Refining a nanobody against an AraC-type domain

The binder covers a patch of strands and neighbouring loops on an AraC-type arabinose-binding/dimerisation domain-containing protein from Acidobacteriota. Every structure and outcome here is computed, and none is measured.

Target: MRSAAQSPFKVTHGAWGGLRPTELGERIQLRHLRGGASQACWLTMGAGSKVSTPGVAAECIVTVIEGRLTCLVLGNELQLLPTHHALIPPHVPFLLRAAGRTSATVLLHCSSTLPEWPELQAE

Starting nanobody: EVQLVESGGGLVEAGGSLRLSCVASGLTSRILYMAWFRQVPGQEREFVSHINWKGDRTYYADSVKGRFTISRDNAKNAMYLQMNELKPDDTAVYYCAAWALLRRDDDSDAFLDFWGQGTQVTVSS

Backbone model:
């Protein structure tokens, strides 16, 4: 039996709250987990706050963790609740709004190493 | 409610340069992003470059990086694409696009795309 210290593979783990936040705007925080082949962002949005992106050269998966999220994309208005998701094509701009009177927590995921991802702008 | 008009296309020899312009009118204060796309007949539109409306964030497709420069002029509500070191593979119709955050009468939001009519760029070998 081999210990994990002898394995050629490494596992990184932790809580999202343990990652250092970047302030994107008033009451909007971004926590970034960047791997060798994929990336994810933990986005916390104060009530009524808005974030937009022009998109990047990769698909984006938007998953709601907590709160209510409005996703504006391709002329559609998607209302997303916890566990709901949207799969956004490359180079498609979209906007997220923390809907209602509470904050929202959103997980963004990209199967790419693009350094400019997630190109987000507070509105 | 946003109108876009491209200009500056034409015929140029390989290695040459062109500058495309896109003038926006209407609800231009609502624009968040502008972009250039291009299309060859029989193919899907291909992303070229985008710029946020403040002008401080730009992005380029790998095929044009280092040769093309996107910029804007707020006083003229205009976006530009400076295209240098042009190649025959750059031949396409170039489209200007804008995404605007609009507010409906019921205070709901709309995030809509608007497109120009396109301008032809032809690069001869």
């Amino acid at each position: 039996m081999r210990s994990a210290a002898q394995s050629p593979f490494k596992v990184t783990h932790g809580a999202w709250g343990g990652l250092r936040p970047t302030e994107l705007g008033e009451r909007i925080q971004l926590r970034h987990l960047r791997g060798g082949a994929s990336q994810a962002c933990w986005l916390t949005m104060g009530a009524g706050s808005k974030v937009s992106t022009p998109g990047v050269a990769a698909e984006c998966i938007v998953t709601v963790i907590e709160g209510r999220l409005t996703c504006l994309v391709l002329g559609n208005e998607l209302q997303l609740l916890p566990t709901h998701h949207a799969l956004i094509p490359p180079h498609v701009p979209f906007l997220l709004r923390a809907a209602g009177r509470t904050s929202a927590t959103v997980l963004l995921h990209c199967s790419s190493t693009l350094p400019e991802w997630p190109e987000l702008q507070a509105e | 409610e946003v109108q876009l008009v491209e200009s500056g296309g034409g015929l140029v020899e390989a290695g040459g340069s062109l500058r495309l312009s896109c003038v926006a009118s209407g609800l231009t204060s609502r624009i968040l992003y502008m972009a250039w796309f291009r299309q060859v007949p029989g193919q899907e539109r291909e992303f070229v470059s985008h710029i946020n409306w403040k002008g401080d964030r730009t992005y380029y497709a790998d095929s044009v990086k280092g040769r093309f420069t996107i910029s804007r002029d707020n006083a003229k509500n205009a976006m530009y694409l400076q295209m240098n070191e042009l190649k025959p593979d750059d031949t396409a119709v170039y489209y200007c696009a804008a995404w605007a955050l609009l507010r409906r009468d019921d205070d709901s939001d709309a995030f809509l795309d608007f497109w120009g009519q396109g301008t032809q760029v032809t690069v001869s070998s």

Numbering is sequential along each chain, not by an antibody scheme. Each step makes replacements in the current lead, initially the starting nanobody.

1. Q: With lysine in place of Tyr59 and tyrosine in place of Trp99, is the predicted binder stronger or weaker than the current lead? A: Weaker. In CDR2, Tyr59 rests against target His91, whereas lysine only grazes target Glu116. In CDR3, either ring at 99 meets target Pro93. The lost His91 packing is a plausible cost.

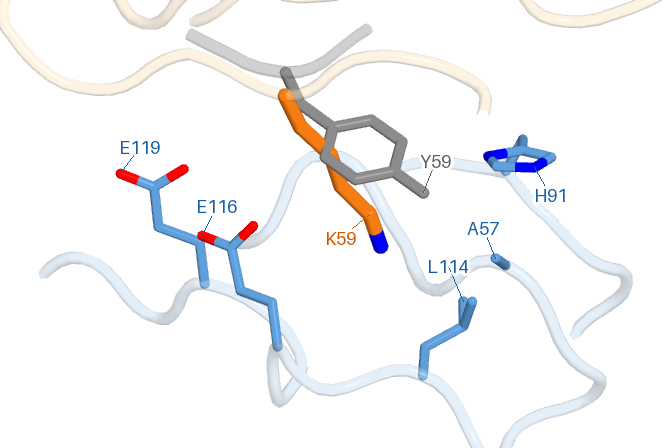
Lysine (orange) in place of Tyr59 (gray), with target residues including His91 and Glu116 in blue. In every panel, a dashed line is a polar contact in that particular model; the text follows the consensus of the predictions, so the two can differ.

2. Q: Is predicted binding better, worse or the same with leucine in place of both Trp99 and Phe111, phenylalanine in place of Leu101 and arginine in place of Leu112? A: Far worse. The model cannot place this variant reliably. These CDR3 replacements may disrupt a hydrophobic fit, since Phe111 normally covers target Leu72, Pro93, Phe94 and Leu95, with Leu101 also on Leu95.

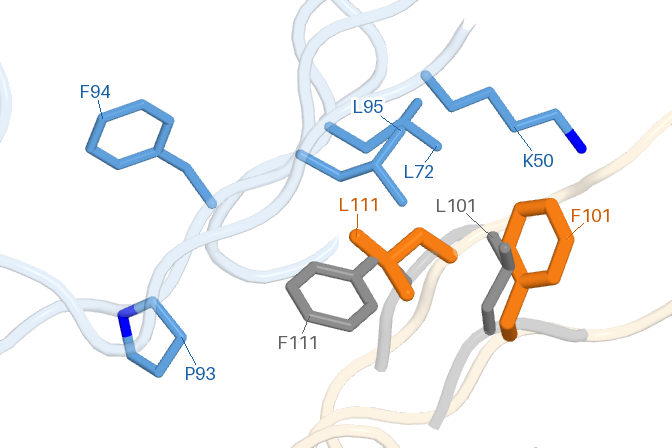
Leucine in place of Phe111 and phenylalanine in place of Leu101, with target Leu72, Phe94 and Leu95.

3. Q: Is affinity predicted to gain from arginine in place of Lys54, asparagine in place of Gly55, glutamate in place of Asp109 and aspartate in place of Leu112? A: Yes, it improves, and all four carry forward. In CDR2, Arg54 forms a salt bridge with target Glu123, where lysine had no lasting contact, and Asn55 brushes target Glu119 and Gln121. In CDR3, Glu109 keeps the bridges to target Lys50 and Arg97, and position 112 still skims target Gly75. Binder Arg104 loses its bridge to target Glu77. Arg54 may help, but its share is not isolated.

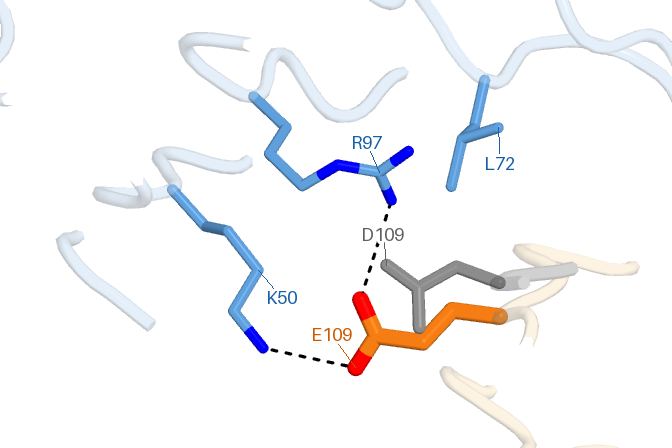
Glutamate in place of Asp109, with target Lys50 and Arg97.

4. Q: Is predicted binding worse or better with arginine in place of Asn52 and isoleucine in place of Leu101? A: Much worse. Asn52 in CDR2 hydrogen-bonds to target Glu119 and Gln121. Arginine merely lies against them, reaching on to bridge target Glu123. Isoleucine keeps the contact with target Leu95, and binder Arg104 regains its bridge. The short amide's hydrogen bonds may be worth more than the added charge pairs.

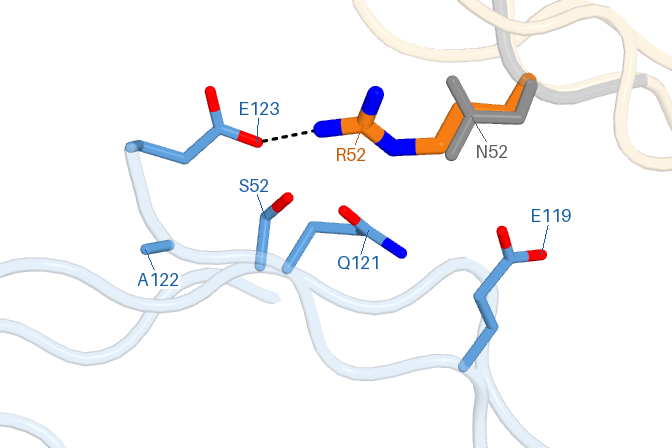
Arginine in place of Asn52, with target Glu119, Gln121 and Glu123.

5. Q: Do valine in place of Phe111 and glutamate in place of Asp113 make the binder less effective in the model? A: Yes, less effective. Of the ring's four target partners, valine keeps only Leu72, though it adds a backbone hydrogen bond to target Gly75. Either acid at 113 hardly reaches target Leu74, and binder Leu32 leaves target Glu123. The smaller side chain at 111 probably leaves hydrophobic surface uncovered.

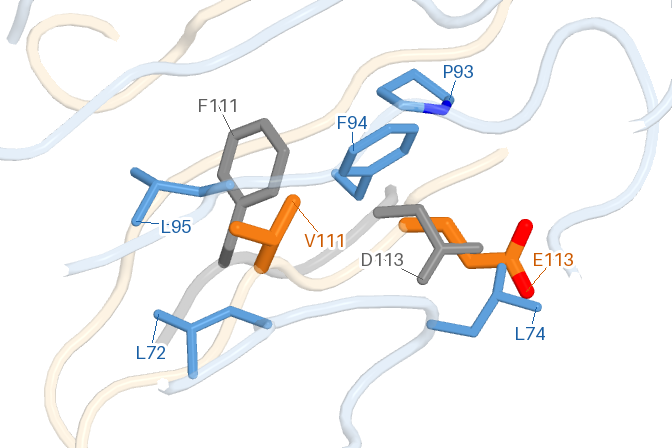
Valine in place of Phe111 and glutamate in place of Asp113, with target Leu72, Leu74 and Phe94.

6. Q: Which describes histidine in place of Tyr33 with tyrosine in place of Leu101, a stronger predicted binder or a weaker one? A: A far weaker one, with no dependable placement. Tyr33 in CDR1 lies along target Ser52, Thr53 and Pro54, hydrogen-bonding to the first two. Histidine may be too short for this, or tyrosine too bulky beside target Leu95.

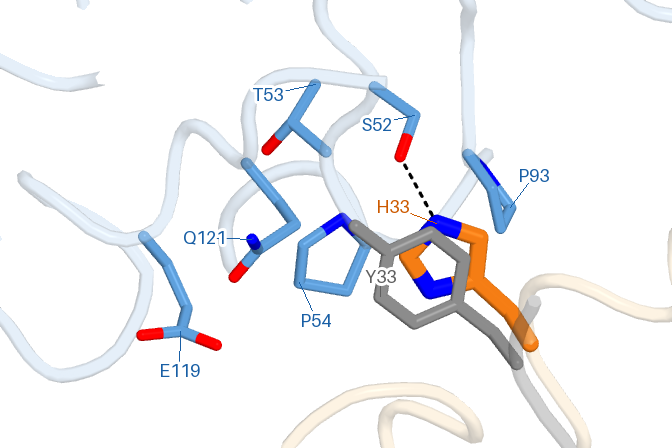
Histidine in place of Tyr33, with target Ser52, Thr53 and Pro54.

7. Q: Is the variant with arginine in place of Leu32 and valine in place of Phe111 predicted to be better, worse or the same? A: Far worse. In CDR1, arginine turns packing against target Glu123 into a salt bridge, while valine again gives up target Pro93, Phe94 and Leu95. Both Val111 variants fall behind, which suggests the ring matters, though Arg32 may add its own cost.

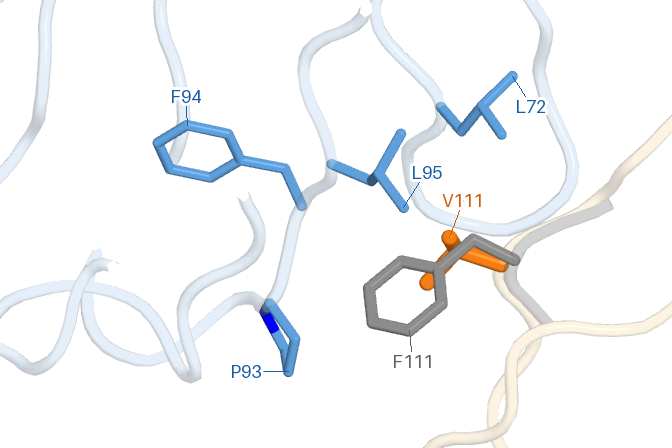
Valine in place of Phe111, with target Leu72, Pro93, Phe94 and Leu95.

8. Q: Do isoleucine in place of Leu32 and histidine in place of Arg57 raise predicted affinity? A: No, they reduce it. Isoleucine meets target Glu123 as leucine does. In CDR2, histidine gains a hydrogen bond to target Glu119 but loses arginine's salt bridge to target Glu116. This acidic stretch may prefer a full positive charge.

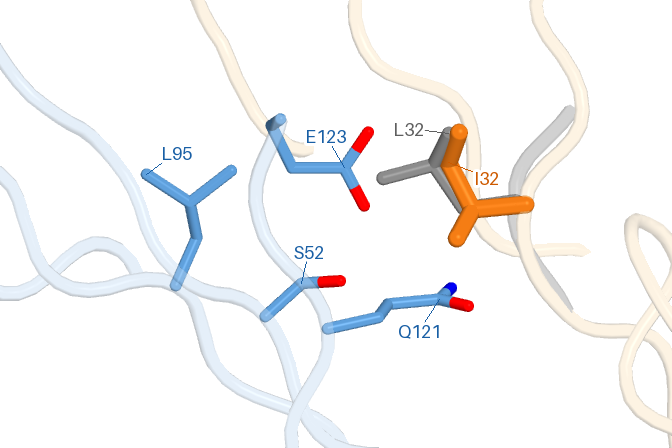
Isoleucine in place of Leu32, with target Ser52 and Glu123.

9. Q: Is modelled binding worse or better with alanine in place of Trp99 and valine in place of Ala110? A: Better, and both join the current lead. Alanine still touches target Pro93, so that contact needs no large ring. Ala110 only brushed target Leu72, whereas valine sits against target Gly75. Binder Phe111 gains a backbone hydrogen bond to Gly75, and binder Asp112 packs there too. CDR3 seems to settle closer to this loop.

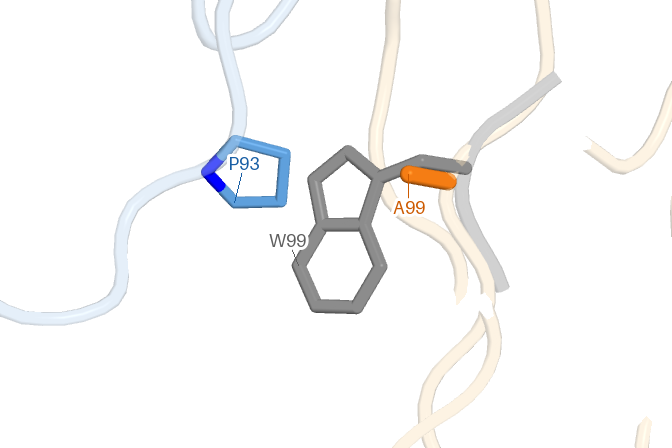
Alanine in place of Trp99, with target Pro93.

10. Q: Does glycine in place of both Asn55 and Asp56 render the binder less effective in the prediction? A: Yes, less effective. Asn55 now hydrogen-bonds to target Gln121, which a glycine has no side chain to reach. Position 56 holds no contact either way. Adjacent glycines may also loosen CDR2.

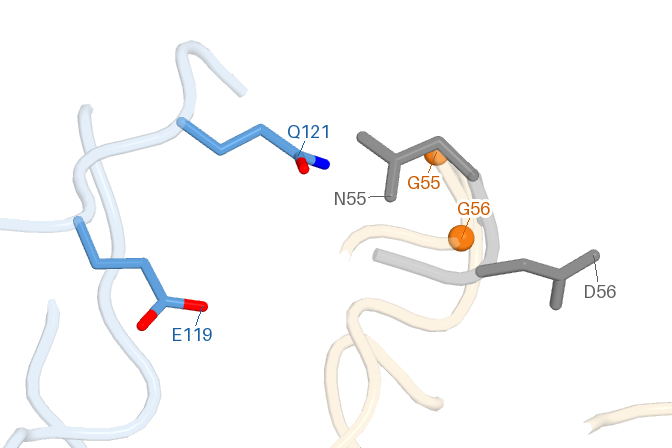
Glycine in place of Asn55 and Asp56, with target Glu119 and Gln121.

11. Q: With phenylalanine in place of Asn52 and histidine in place of Tyr59, is the predicted binder stronger or weaker? A: Much weaker. Phenylalanine adds packing but cannot keep the hydrogen bond to target Gln121. Histidine leaves target Ala57 and His91 for Glu116 and Glu119, and binder His50 loses its bond to Glu119. As in step 4, a bulky residue at 52 may upset this polar network.

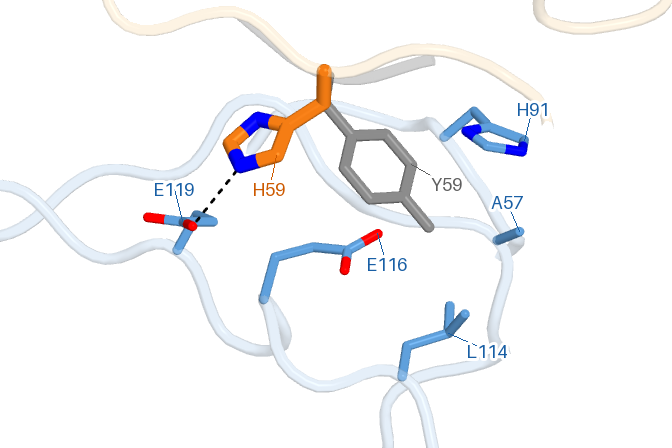
Histidine in place of Tyr59, with target Ala57, His91, Glu116 and Glu119.

12. Q: Is predicted binding better, worse or the same with serine in place of Arg30 and leucine in place of Asp113? A: Better, and both are kept. Position 30 in CDR1 makes no lasting contact with either side chain. Aspartate scarcely reached target Leu74, but leucine nestles against it and target Pro93, and binder Asp112 also meets Leu74. Matching a nonpolar side chain to a nonpolar surface is the likely benefit.

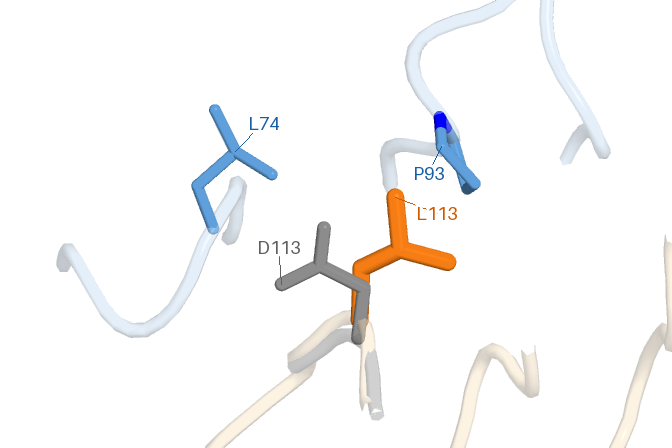
Leucine in place of Asp113, with target Leu74 and Pro93.

13. Q: Do lysine in place of Arg54 and serine in place of Phe111 bring a predicted gain in affinity? A: No, it falls sharply, and the binding position becomes uncertain. Arg54 engages target Gln121 and Glu123, while Phe111 fills the hydrophobic patch. The starting design docks with Lys54, so the small, polar serine is the likelier cause.

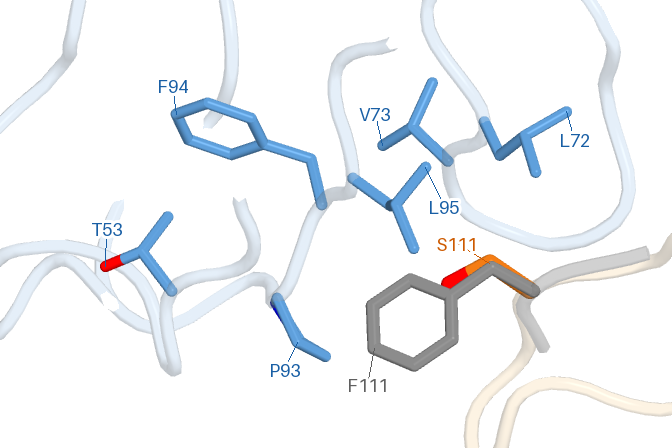
Serine in place of Phe111, with target Leu72, Pro93, Phe94 and Leu95.

14. Q: Is computed binding worse or better with glycine in place of Asp56 and serine in place of Asp106? A: Far worse. Neither position, in CDR2 and CDR3 respectively, holds a target contact before or after. Binder Arg57 comes away from target Glu119, but the contacts do not explain so large a drop.

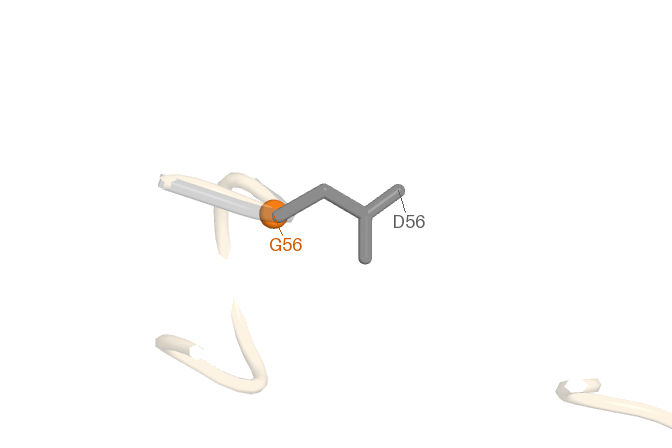
Glycine in place of Asp56, with the old binder overlaid on the new pose and no target residue near enough to draw.

15. Q: Are phenylalanine in place of Leu32 and glutamine in place of Val110 predicted to make the binder less effective? A: Yes, much less. Phenylalanine presses on target Ser52 and Glu123, which leucine now only grazes, and glutamine stays on target Gly75. However, binder His50 and Asp112 lose hydrogen bonds to target Glu119 and Gly75 respectively, and binder Leu113 leaves target Leu74. The larger side chains may displace their neighbours.

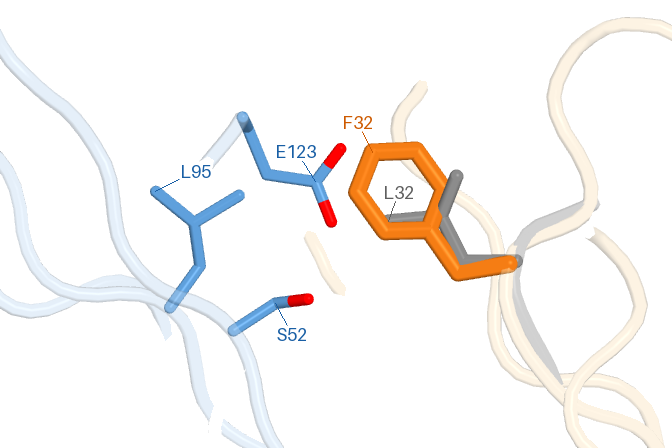
Phenylalanine in place of Leu32, with target Ser52 and Glu123.

The best design is the lead from step 12, which also carries the replacements from steps 3 and 9. It is predicted to bind far better than the starting nanobody, with a confidently modelled interface.

Final nanobody: EVQLVESGGGLVEAGGSLRLSCVASGLTSSILYMAWFRQVPGQEREFVSHINWRNDRTYYADSVKGRFTISRDNAKNAMYLQMNELKPDDTAVYYCAAAALLRRDDDSEVFDLFWGQGTQVTVSS

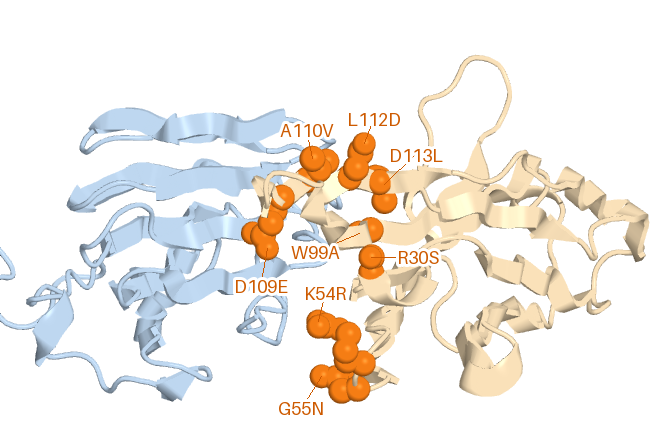
The final complex, with the target pale blue, the binder pale orange and side chains that differ from the start as orange spheres.

What does this target want? The predictions favor a hydrophobic CDR3 core: Phe111 over target Leu72 and Pro93 to Leu95, Leu101 on Leu95, and Leu113 on Leu74 and Pro93. Compact Ala99 and Val110 fit alongside, and an acid at 109 pairs with target Lys50 and Arg97.

They also favor Tyr33 along target Ser52 to Pro54, Tyr59 by target Ala57, and polar or basic CDR2 side chains (His50, Asn52, Arg54, Asn55 and Arg57) facing target Glu119, Gln121 and Glu123.

They disfavor shrinking Phe111, enlarging positions 32, 52 or 101, and putting glycine at 56, even when new contacts appear. Since replacements always come in groups, each single-position preference remains an inference.